Target, cytochrome-b5 reductase from Mesocestoides corti: MVCGGTGLTPMYQLLKHILKSSSDKTKISLVFANQTESDILMRDELEQLRDQNQSQFRIWYTVANPPQNWNYSVGYVDQKMLEEHCYPAGENTVNLLCGPPMMIQNACVPSLTALGHKRESILIF

Starting minibinder: NVVRRFIIEAPDLDDDDGGTPRMTADLRRIDGIPHVTFEYKGKNPELGAELQAEATLEIIRYLKSQ

Modelled complex:
Amino acid sequence: MVCGGTGLTPMYQLLKHILKSSSDKTKISLVFANQTESDILMRDELEQLRDQNQSQFRIWYTVANPPQNWNYSVGYVDQKMLEEHCYPAGENTVNLLCGPPMMIQNACVPSLTALGHKRESILIF
Amino acid sequence: NVVRRFIIEAPDLDDDDGGTPRMTADLRRIDGIPHVTFEYKGKNPELGAELQAEATLEIIRYLKSQ
């Protein structure tokens, strides 16, 4: 999952649905892009879900303007960030994208393509 | 442009103030990339959120089967 700003909303609903199911073993990695740390929507809720579901759910943040002592990425989503934090290309991997059109079209799609993900493995909200 | 439409209705069949709540998801391909849009008909936003999640999972299963 790669989200920007309010693009979190549909992803959050799917996260809760997947993680509530004891039979669903889907692993989820979220890359969440925002302008600042304070712009991170539902951060406490997301991190609680991560802490309760460490085998299935992990989170990475990137912000354009970080605070002091920031332990995540800085700036726009790029190929290196997606390589480190998205799952590898394969038949069992789907990339869900929701957020600013420029992030999706100029960063996410080109980067995922360069990493070997097929176009049919990308779903844009 | 629409490759496939997914319709998820509420499990209980009641005449709820203008019909059965439902989520419609339209899957399209643009430059070979799947895109989805959702339309919810209903009054309960929590039900709409659950139907949207179910529709998304059906789309993912469909895409994996290709």

The binder's third strand pairs with the target's edge strand around I124, while its helix lies across target L14, H17, V94, L96 and F125. All structures and mutation effects here are computed rather than measured. Each round mutates the parent, meaning the best binder so far.

## Round 1

How does the G32E, I33R, A49G, L63F variant bind compared with the parent?

Prediction: Far more weakly. On the strand, I33R gives up packing against target I122 and I124 and brings a positive charge near target R119, a likely repulsion. Loop residue D31 also loses its backbone hydrogen bond to that arginine.

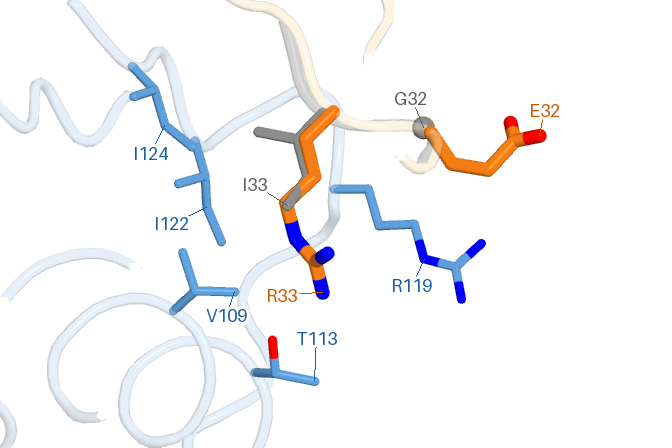
I33R and G32E near target R119, I122 and I124, with old side chains gray, new ones orange and target residues blue. The close-ups each come from a single predicted structure, whose polar contacts are dashed; the text follows the consensus of the predictions, so the two can differ.

## Round 2

Are L27F, H35F, V36M and T56W together neutral for binding?

Prediction: No, they are highly detrimental, leaving no reliable pose. In the parent, the helix's T56 sits against target L14 and F125. Tryptophan may be too bulky there, though the strand mutations could also be responsible.

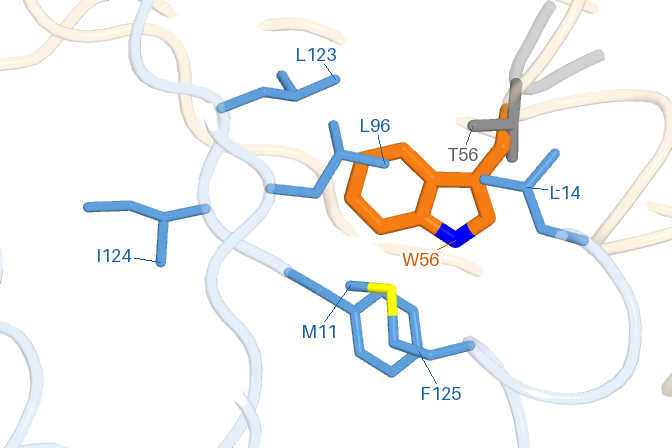
T56W beside target L14, L96 and F125.

## Round 3

Would D31E, I33M, Q52E and I60F make a stronger or weaker binder?

Prediction: Weaker. M33 loses isoleucine's contact with target I122. On the helix, F60 additionally reaches target L123, but K64 leaves target N92. Branched isoleucine may simply fit position 33 better.

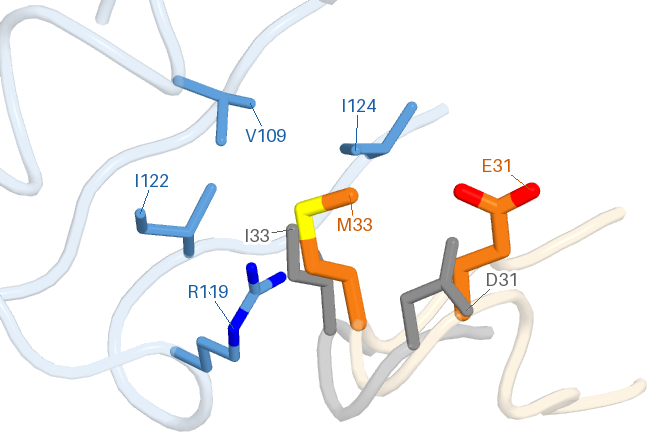
I33M and D31E near target V109, R119 and I122.

## Round 4

Does binding go down after F38I, Q52L, I59W and K64Q?

Prediction: Yes, sharply, and the binder's placement becomes uncertain. The parent's strand residue F38 rests on target F125, and its helix residue I59 on target L123. Shrinking one and enlarging the other may spoil the hydrophobic fit.

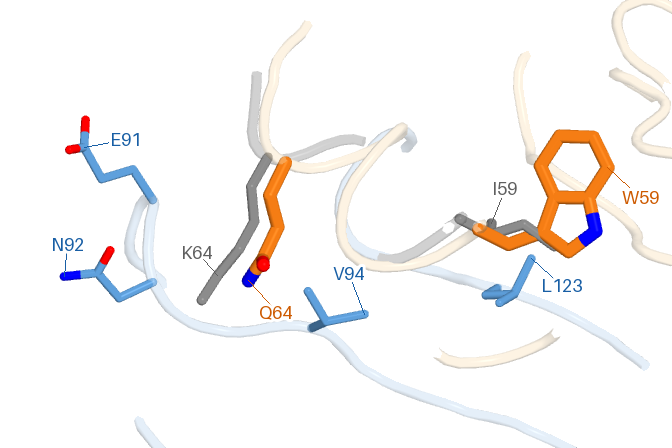
K64Q and I59W near target N92, V94 and L123.

## Round 5

Is complex formation favored or disfavored by A49G and K64L?

Prediction: Favored, so this becomes the parent. Near the helix's end, L64 retains lysine's contacts with target N92 and V94, and plausibly suits the valine better by being uncharged. G49 only grazes target Q13, where alanine packs. Neither mutation is tested alone.

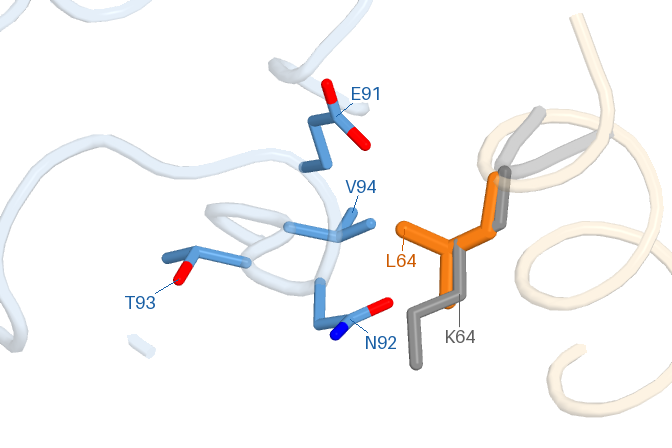
K64L beside target N92 and V94.

## Round 6

How does the V3E, T20V, M23I, Q52F variant compare with the parent?

Prediction: It binds more tightly and is carried forward. On the helix, Q52 hardly reaches target P10, whereas F52 packs against target P10, Q13 and F125. Burying this ring probably outweighs L57's lost contact with target H17. The other three positions make no lasting target contact.

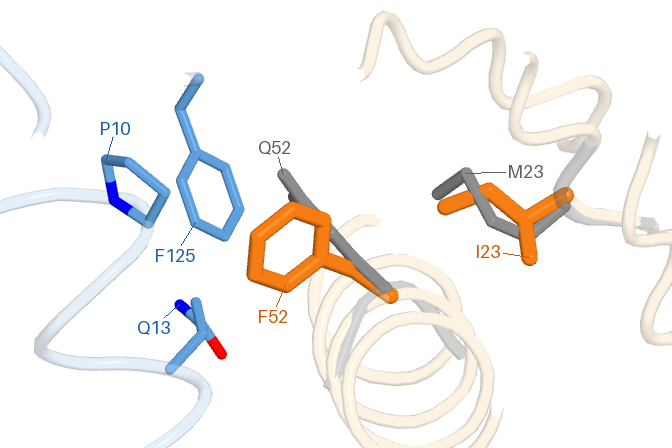
Q52F and M23I, with target P10, Q13 and F125.

## Round 7

Is the combination F38W, F52L, A53I and L63F neutral?

Prediction: No, it is very damaging, and no dependable pose emerges. Both binder phenylalanines touching target F125 are replaced, and isoleucine may crowd the space A53 occupies against target L14 and H17.

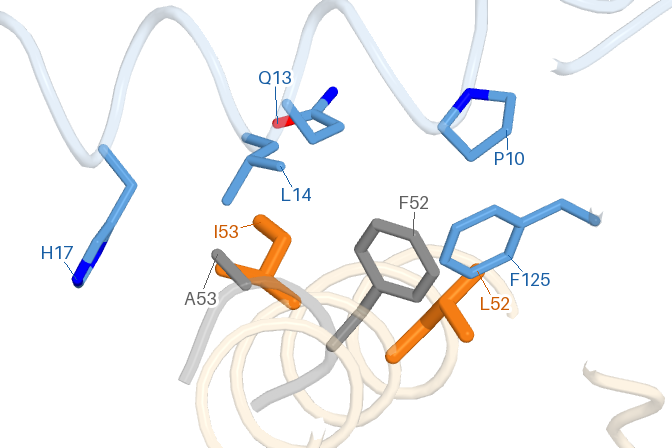
A53I and F52L near target P10, L14, H17 and F125.

## Round 8

Would L27Y, E50L, A53F and E54Q strengthen or weaken binding?

Prediction: Weaken it. The parent's helix residue E50 hydrogen-bonds to target H17 and forms a salt bridge with target K20, which leucine cannot do. F53 reaches target I18, but L57 loses target L14 and I18, suggesting that the ring displaces its neighbor.

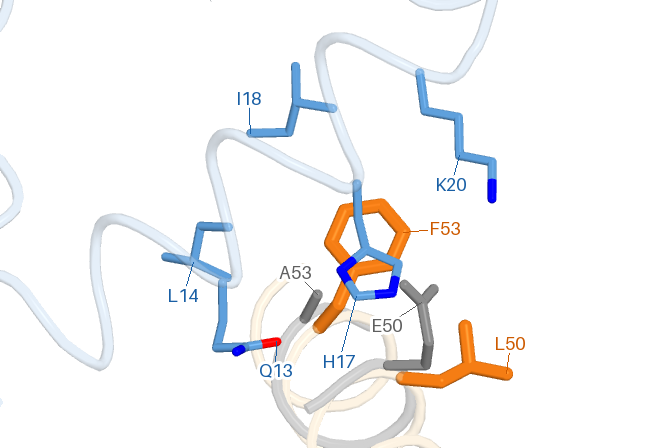
A53F and E50L near target L14, H17, I18 and K20.

## Round 9

Does affinity fall with L27F, F52S, L63E and L64I?

Prediction: Yes, steeply, with no trustworthy pose. Serine removes the ring at binder position 52, and L63E puts a charge where the helix approaches target L123. Either could cost hydrophobic packing.

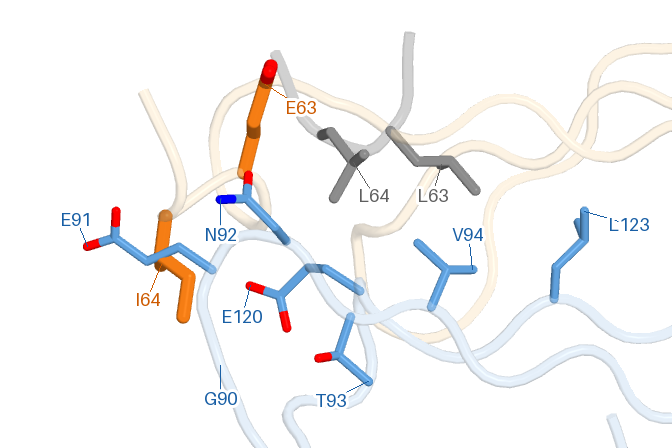
L63E and L64I laid onto the parent's pose, near target V94, E120 and L123.

## Round 10

Do P21A, P34W, P45E and R61K favor or disfavor the complex?

Prediction: They favor it, giving a new parent. Only position 34, on the pairing strand, touches the target steadily. W34 keeps the backbone bond to target I124 and adds hydrogen bonds to the backbones of target I122 and E120. Unlike proline, it has a backbone NH to donate, which probably extends the pairing. Target E120 also gains a salt bridge with binder R29 and a backbone bond with binder G32.

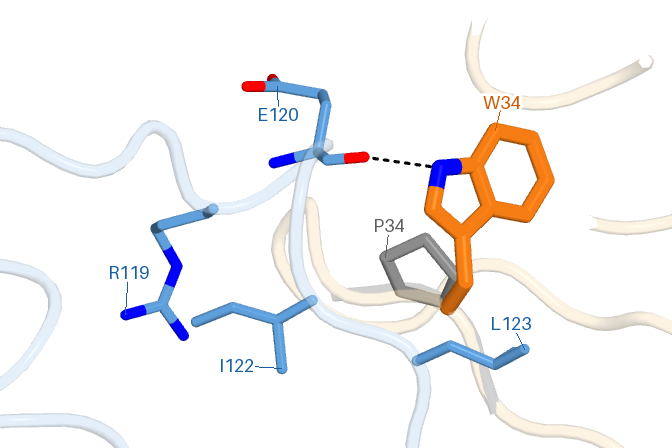
P34W beside target E120, I122 and L123.

## Round 11

How well does the I33A, V36L, A53S, L64E variant bind?

Prediction: Much more weakly than the parent, without a settled pose. Alanine cannot fill I33's place among target V109, I122 and I124, while S53 and E64 bring polar groups toward target L14 and V94. Any of these could contribute.

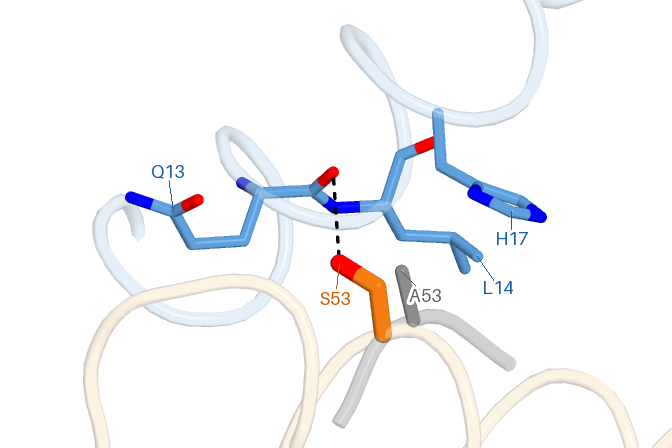
A53S beside target Q13, L14 and H17.

## Round 12

Are G32P and F38Y neutral as far as binding goes?

Prediction: No, they are strongly detrimental. Y38 still packs against target F125, but the loop loses G32's backbone bond to target E120 and D31's to target R119. Proline's rigidity and missing NH are likely causes.

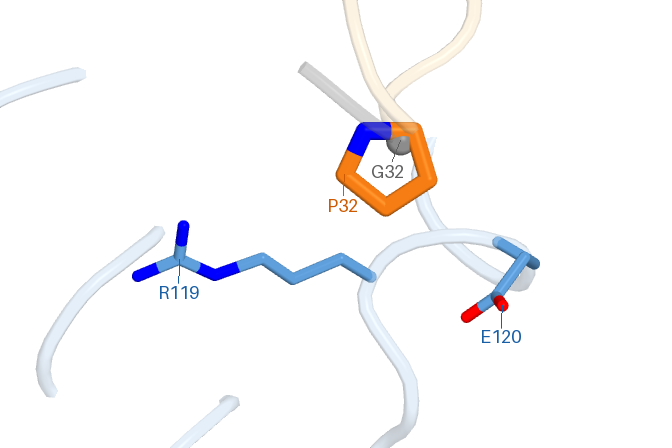
G32P beside target R119 and E120.

## Round 13

Would I60Y and L63N give a stronger or weaker binder?

Prediction: Far weaker, with no convincing pose. In the parent, I60 packs against target L96, and L63 brushes target V94, E120 and L123. Adding polar groups to this largely nonpolar helix face may be costly.

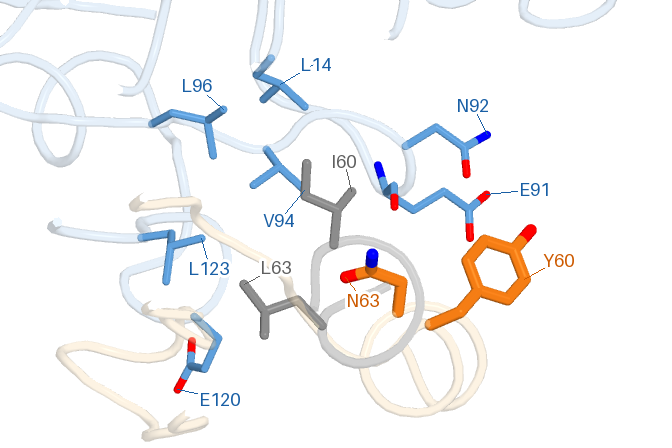
I60Y and L63N laid onto the parent's pose, near target V94, L96 and L123.

## Round 14

Does binding decline with H35M, V36I, G49H and E50Q?

Prediction: Yes. The strand positions keep their contacts, and H49 gains a hydrogen bond to target Q13. However, neutral Q50 loses target H17 and K20, suggesting that the charge matters, and A53 loses target L14.

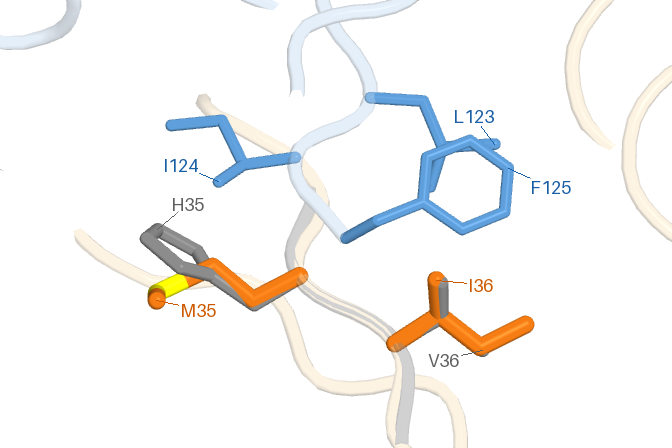
V36I and H35M beside target L123, I124 and F125.

## Round 15

Is complex formation helped or hindered by R29S, E50Y, A53V and L64Y?

Prediction: Greatly hindered, leaving the pose in doubt. Binder positions 29 and 50 can no longer form salt bridges with target E120 and K20, and larger side chains at 53 and 64 may crowd the helix interface.

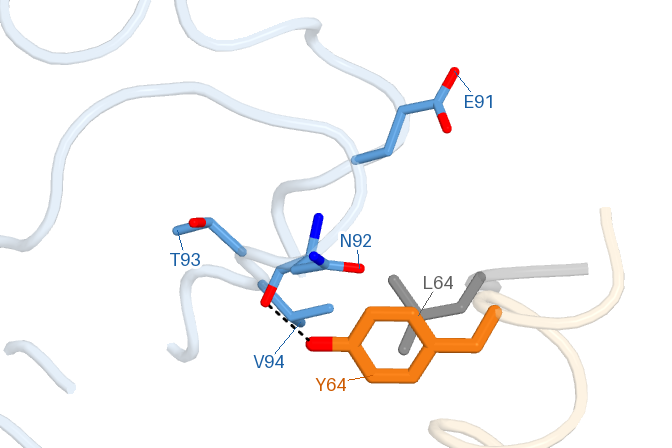
L64Y near target N92 and V94.

## Round 16

How does the D31Y, E50D, A53L, I60V variant bind relative to the parent?

Prediction: Far more weakly. D50 keeps its charge yet loses target H17 and K20, and V60 loses target L96, both apparently too short. L53 picks up target Q13 as F52 lets go of it.

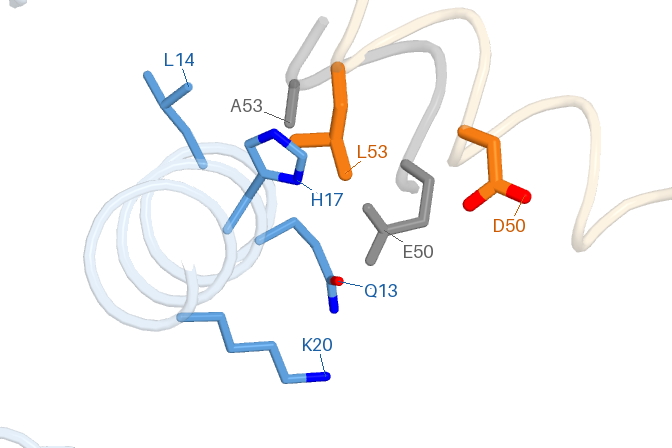
A53L and E50D near target Q13, H17 and K20.

## What the target wants

The best design comes from round 10 and carries the mutations of rounds 5, 6 and 10. Its modelled interface is confident, and its predicted binding far exceeds that of the start.

Final sequence: NVERRFIIEAPDLDDDDGGVARITADLRRIDGIWHVTFEYKGKNEELGGELFAEATLEIIKYLLSQ

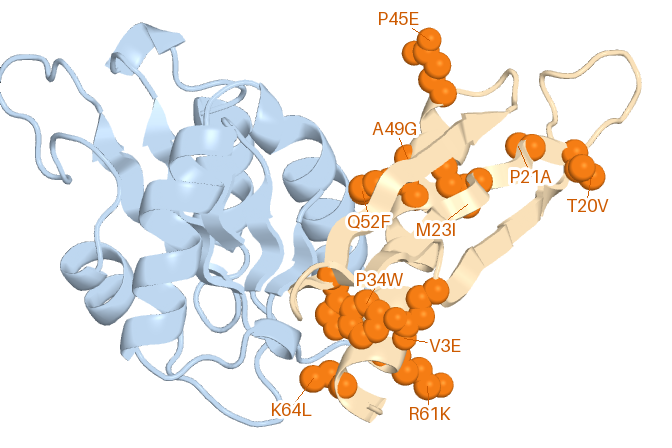
The final complex, with target pale blue, binder pale orange and side chains differing from the start as orange spheres.

Because mutations come in groups, individual preferences are inferences. Along the target's edge strand, the predictions favor backbone pairing through binder W34 and V36, with I33 filling the nonpolar patch by target V109 and F38 resting on target F125. Binder G32 and R29 hold target E120.

On the binder's helix, they favor an aromatic ring at 52, a small alanine at 53, and glutamate at 50 with the charge and reach for target H17 and K20. T56, L57, I59, I60 and L64 complete the packing against the target's hydrophobic face.

The predictions argue against proline at binder positions 32 and 34, positive charge beside target R119, extra bulk at 53 or 56, and polar replacements at 60, 63 or 64.